# Reading the interface between a minibinder and CarD

The starting design is a 66-residue minibinder with three helices, set against CarD, a bacterial transcription factor that binds RNA polymerase. All structures and binding outcomes here come from computation, and none has been measured.

Target: MYKCGDKILHPLHGVGVVESIQDQEVLGMTKKYYIVNLTMKKMTVMIPMENCEEIGVRKIIKTQVIDEVLDGLKCKKTSDMPSNWNRRYKHNLDKIRTGDVHEVADVLRNLYIKDKRKGLSMGEKKMMDNAMNLIVGEIVCAKKMTMEKAKACVMEALH

Starting design: GLSPEELAELEEKAKEILKKMMKYGLGFKYNEEEMDENLSFLDLDVDEELKEVIRKIRKETIKKNQ

The binder's first and third helices meet the target's strand and loop residues E25, V26 and L27. The end of the first helix and the following loop reach target H10, H13, E54 and I55, while the second helix lies against target P11, L12, Y89, L93 and R97.

Each design is compared with the reference, the best design so far, which is initially the starting one. All changes are to the binder.

## Y24V, E37Q, D43N and I57T

Binder Y24 rests on target I55 and makes a backbone hydrogen bond to H10. E37 touches target L12, D43 forms a salt bridge with target K90, and I57 grazes target L27. Do these changes improve recognition?

Prediction: No, recognition worsens.

V24 keeps the backbone bond but leaves target I55, and neutral N43 gives up the salt bridge. Binder T61 and N65 also lose contacts. Any of these losses could contribute, and the reference stays.

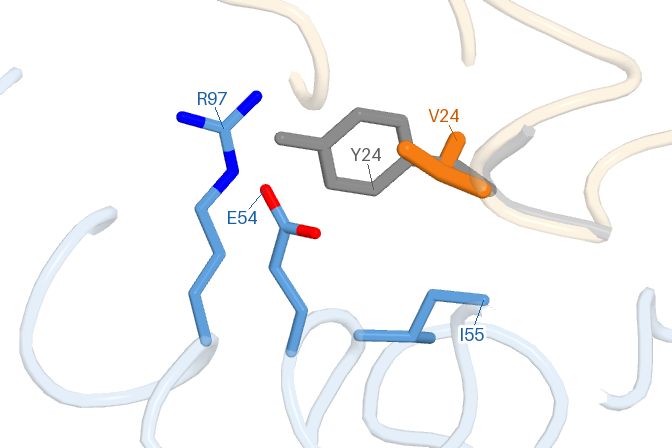
Y24V near target E54, I55 and R97, with the old side chain gray, the new one orange and target residues blue. Dashes in these pictures mark polar contacts in a single prediction; the text follows the consensus of the predictions, so the two can differ.

## N65W

Binder N65 hydrogen-bonds to the backbone of target E25. Does tryptophan here tend to improve or spoil binding?

Prediction: It seems to do neither.

W65 keeps the bond and spreads over target Q24, V26 and M46. The extra contact brings no evident benefit, so the change is not kept.

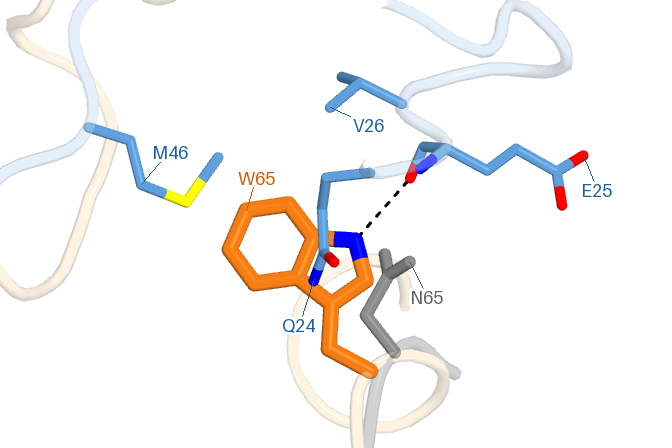
N65W with target Q24, E25, V26 and M46.

## M22D

Binder M22, in the first helix, leans on target V26. Should the aspartate variant be considered a downgrade?

Prediction: No, an upgrade.

D22 forms a salt bridge with target K31, and both touches and hydrogen-bonds to target Y33. A carboxylate can satisfy the lysine's charge and the tyrosine's hydroxyl, which probably explains the gain over methionine. This design becomes the reference.

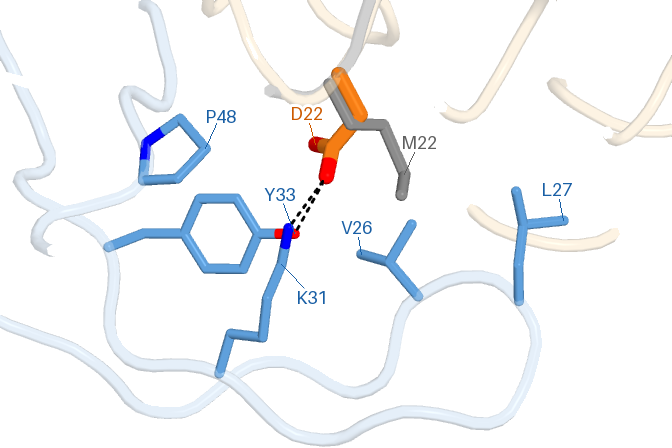
M22D with target V26, K31 and Y33.

## G27V, Y30V, S40A and D43G

In the reference, binder G27 has no lasting contact and Y30 skims target M43. S40 and D43 lightly brush the target helix around L93. How do these changes affect binding?

Prediction: Favourably; binding improves.

None of the new residues makes a firm contact. Elsewhere, binder K15 gains target L27, D22 gains V26 and K23 gains I55, while binder L26 loosens. The binder may settle differently, but no single change can be credited. All four enter the new reference.

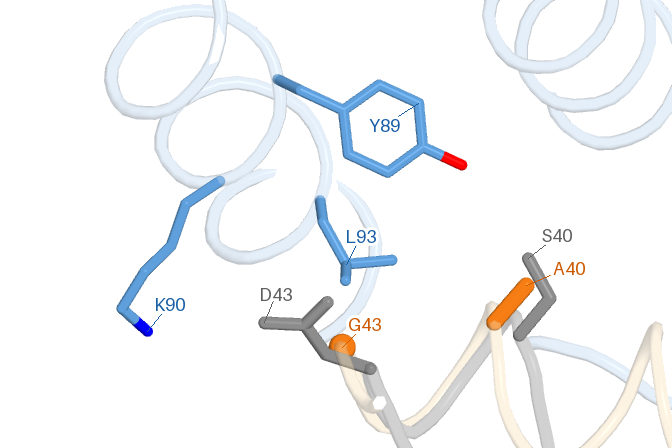
D43G and S40A with target Y89, K90 and L93.

## D22K, K23N, N38W and L42E

Binder D22 pairs with target K31, and K23 with target E54. N38 grazes target L12, and L42 makes a backbone hydrogen bond to target R97. Would these changes make binding worse or better?

Prediction: Much worse.

The model cannot place this binder with confidence. Removing the charges behind both salt bridges, and setting a lysine near target K31, are plausible causes. The reference stays.

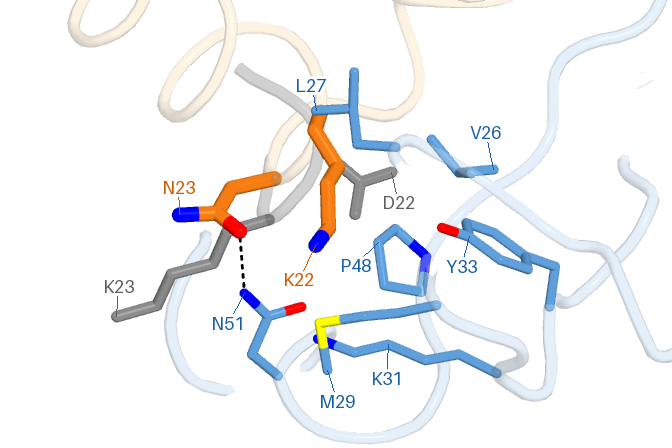
D22K and K23N with target V26, K31, Y33 and N51.

## Y24V

Binder Y24 still touches target I55 and bonds through the backbone to H10. Does valine, on its own, improve recognition?

Prediction: No, recognition worsens sharply.

V24 retains both contacts, but its neighbour K23 no longer lies snugly against target N51, E54 and I55. The large ring may hold this helix end in position, consistent with the earlier setback involving Y24V. Tyrosine stays.

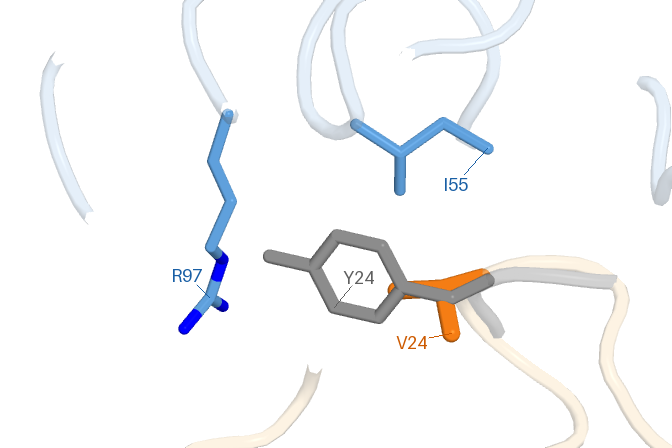
Y24V with target I55 and R97.

## L26I, A40Q, F41Y and N65Y

Binder L26 skims target L12 and H13, and A40 skims Y89 and L93. F41 sits against target P11, L12 and R97, while N65 meets target Q24 and E25. Does this set tend to improve or spoil binding?

Prediction: It tends to spoil it.

I26, Q40 and Y41 all make fuller contact, but Y65 loses the hydrogen bond to target E25, and binder K15, K23 and F28 each lose a partner. The added contact apparently fails to compensate, and the set is dropped.

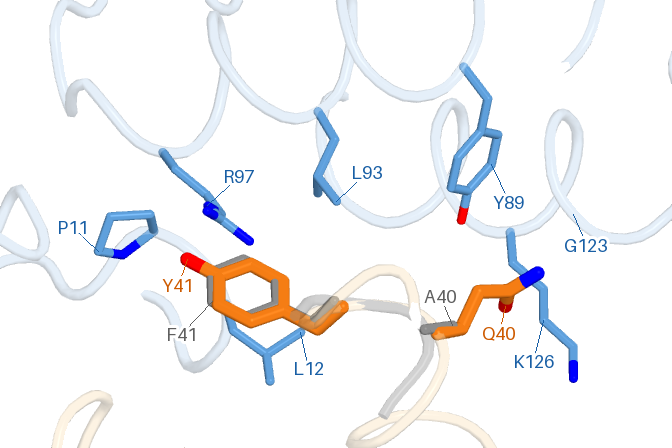
F41Y and A40Q with target P11, L12, Y89, L93 and R97.

## F28K, K29D, N38S and G43D

In the binder's first loop, F28 nestles among target Q24, V26, Y33 and M46, and K29 lies along T44 and M46. N38 and G43 make only glancing contacts. Is this variant a downgrade?

Prediction: Yes, a downgrade.

K28 and D29 merely brush the target strand, although D43 reaches target L93. Losing the loop's grip is the likeliest cause. The reference stays.

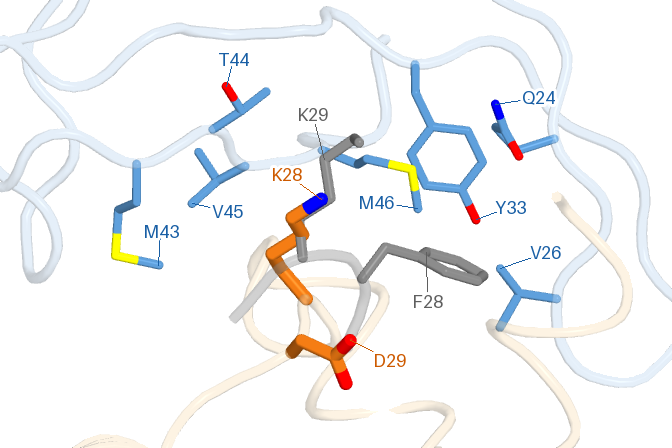
F28K and K29D with target Q24, V26, Y33, T44 and M46.

## F28L, K29H, F41N and N65H

Binder F28 and K29 cover the target strands, F41 covers target P11, L12 and R97, and N65 bonds to target E25. What is the effect of replacing them together?

Prediction: Very unfavourable; binding suffers badly.

L28 keeps only target V26 and M46, and N41 only L12. H29 stays on the strand, and H65 bonds to target Q24 instead. Shrinking both aromatic anchors probably outweighs these contacts, so the design is set aside.

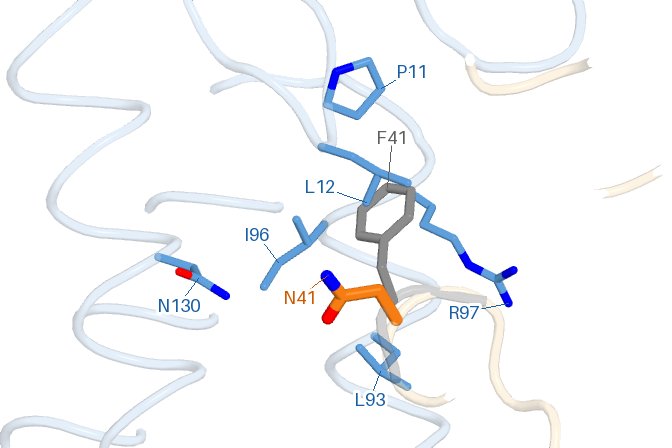
F41N with target P11, L12, L93 and R97.

## F28K

Binder F28 occupies the patch formed by target Q24, V26, Y33 and M46. Would lysine alone make binding worse or better?

Prediction: Much worse.

K28 only grazes target T44, and binder K15 and K29 each lose a contact. This isolates position 28: a flexible, charged chain seems a poor substitute for a flat ring on this largely nonpolar surface. Phenylalanine stays.

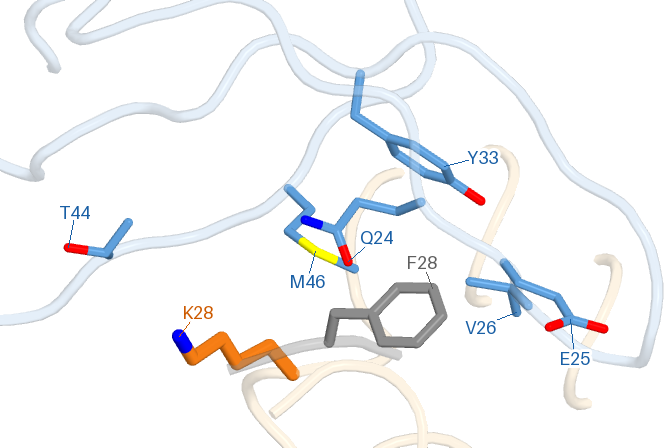
F28K with target Q24, V26, Y33 and M46.

## K13E, F28K, K29D and N38S

Binder K13 makes no lasting target contact and N38 skims target L12, while F28 and K29 share target M46. Does this combination improve recognition?

Prediction: No, recognition worsens.

The loop again loosens, and binder K15 and L18 leave target L27. Both combinations containing F28K fare less badly than F28K alone, for reasons the contacts do not reveal. The reference stays.

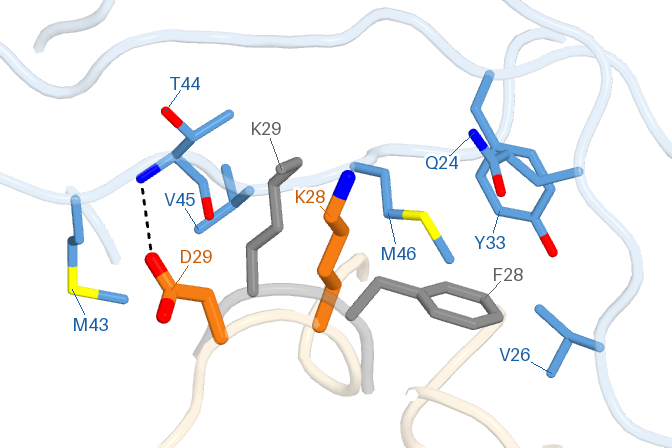
F28K and K29D with target V26, Y33, M43, T44 and M46.

## R55K

Binder R55, in the third helix, has no persistent contact with the target. Does lysine tend to improve or spoil binding?

Prediction: It tends to spoil it.

K55 is equally detached, though binder K29 loses target M46. An indirect effect through the binder's fold is possible, but the contacts offer no clear explanation. Arginine stays.

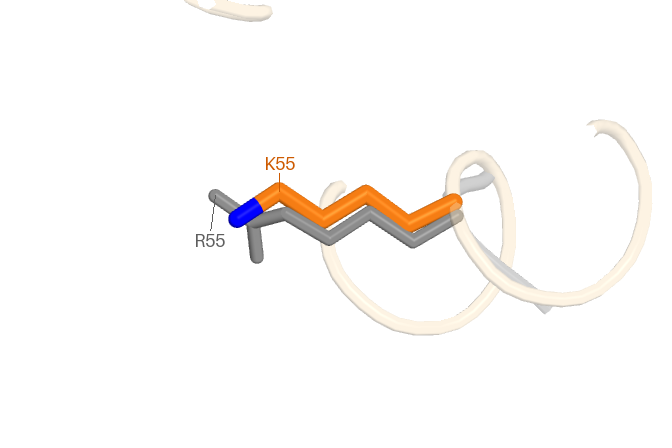
R55K, with no target residue near enough to draw.

## K23D, G25L, K29F and N65A

Binder K23 pairs with target E54, and G25 makes a backbone hydrogen bond to target H13. K29 touches target T44 and M46, and N65 bonds to target E25. Is this variant a downgrade?

Prediction: Yes, a large one.

No reliable binding arrangement emerges. Aspartate could repel target E54, and leucine could crowd a turn suited to glycine, but neither is tested alone. The reference stays.

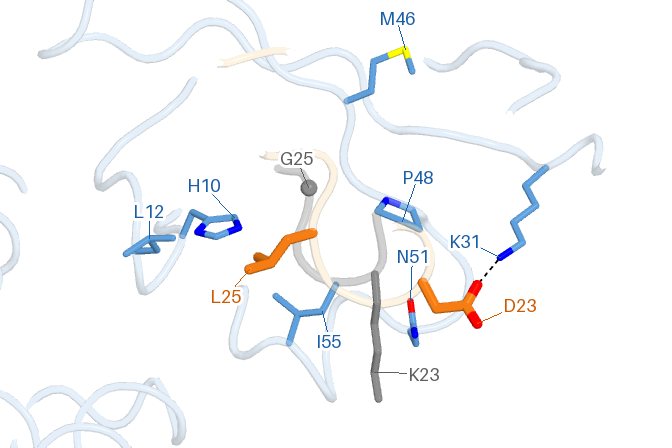
K23D and G25L with target H10, L12, N51 and I55.

## L18N, F28V, F41L and N65D

Binder L18 rests on target L27, F28 on the patch around V26, and F41 on P11, L12 and R97. N65 meets target E25. How do these changes affect binding?

Prediction: Very unfavourably.

The model finds no convincing way to seat the binder. Weakening several hydrophobic contacts while bringing an acid near target E25 may be too much at once. Nothing is kept.

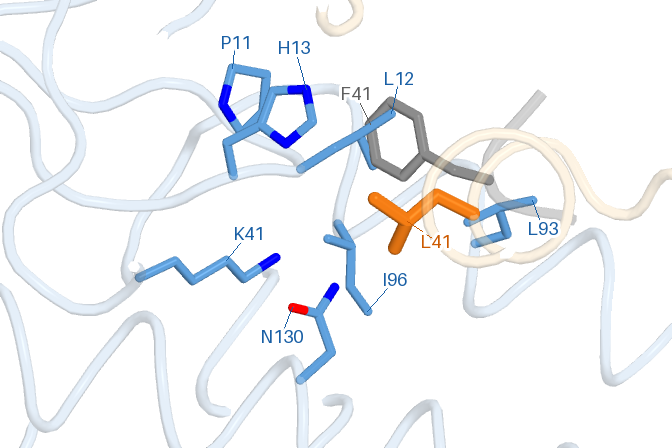
F41L with target P11, L12, L93 and I96.

## L7Q

Binder L7 lies early in the first helix, away from the target. Would glutamine make binding worse or better?

Prediction: Neither better nor worse.

Q7 also stays clear of the interface, which presumably explains the tolerance. The reference keeps leucine.

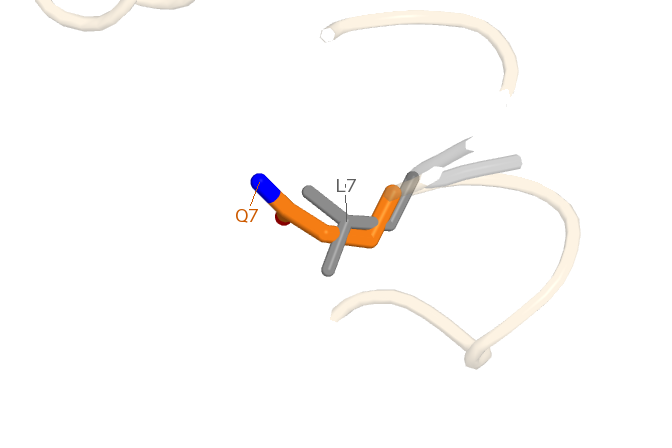
L7Q, with no target residue near enough to draw.

## L26M, F28W, V30E and K64A

Binder L26 and V30 touch the target only lightly. F28 contacts target Q24, V26, Y33 and M46, and K64 forms a salt bridge with target E25. Do these changes improve recognition?

Prediction: No, recognition worsens.

M26 gains firmer contact with target L12, but W28 keeps only V26 and M46, and A64 loses the salt bridge. A larger ring may fit less well, though the lost charge pair could also be responsible. The reference stays.

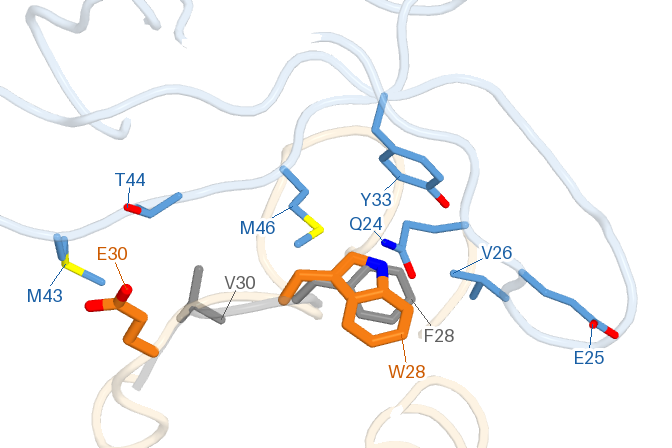
F28W and V30E with target V26, Y33, M43, T44 and M46.

## A40I

Binder A40, in the second helix, brushes target Y89 and L93. Does isoleucine tend to improve or spoil binding?

Prediction: It seems to do neither.

I40 remains just as peripheral, so its extra bulk apparently finds nothing to fill. Alanine stays.

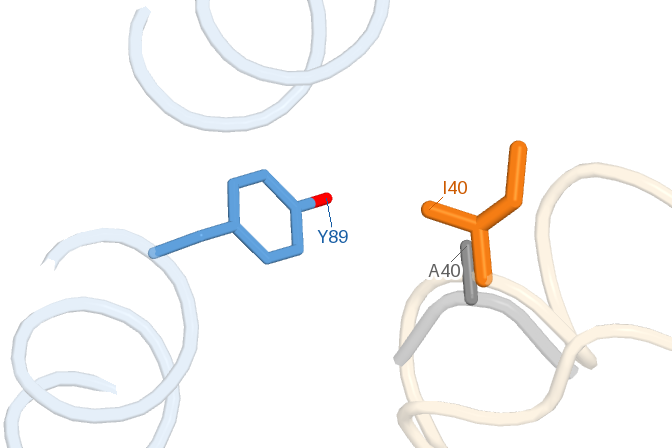
A40I with target Y89.

## K15M, D22V, L26Y and N65R

Binder K15 touches target L27, and D22 bonds to target K31 and Y33. L26 skims target L12 and H13, and N65 bonds to target E25. Is this variant a downgrade?

Prediction: Yes, a large one.

M15 keeps its contact, but V22 retains only target V26, Y26 disengages and R65 shifts to target M46. Binder F28 loses most of its patch. The result fits a need for aspartate at 22, although the other changes may contribute. The reference stays.

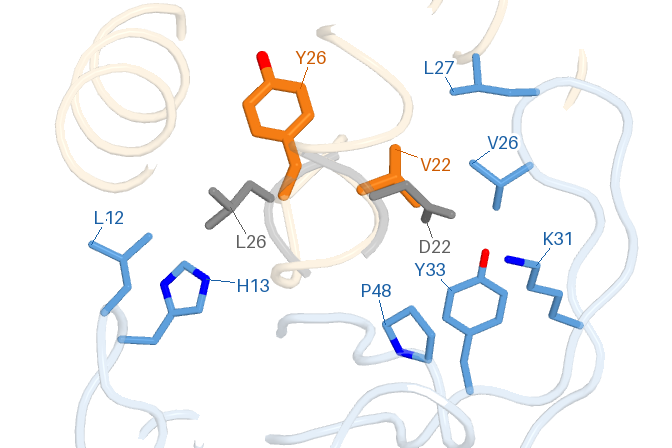
D22V and L26Y with target L12, H13, V26, K31 and Y33.

## What CarD wants from a binder

The best design carries M22D, G27V, Y30V, S40A and D43G. It is predicted to bind far better than the start, with a confidently modelled interface.

Final design: GLSPEELAELEEKAKEILKKMDKYGLVFKVNEEEMDENLAFLGLDVDEELKEVIRKIRKETIKKNQ

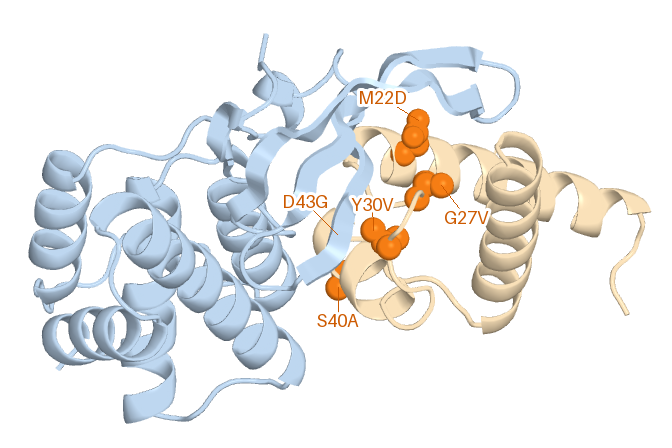
The whole final complex, with the target pale blue, the binder pale orange and side chains that differ from the start as orange spheres.

The predictions favour aspartate at binder position 22, facing target K31 and Y33, tyrosine at 24 beside target I55, and phenylalanine at 28 against target Q24, V26, Y33 and M46. Single changes support each of these choices.

Evidence from combined changes also favours phenylalanine at 41 against target P11, L12 and R97, leucine at 18 on target L27, and glycine at 25 by target H13. It likewise favours lysines at 23 and 64 opposite target E54 and E25, and at 29 along target T44 and M46.

Extra bulk at binder positions 40 and 65 brings no predicted gain, and even the conservative R55K, away from the interface, carries a predicted cost. Above all, the predictions favour designs that avoid shrinking the aromatic anchors, putting lysine at 28, or removing or reversing the charges at 22 and 23.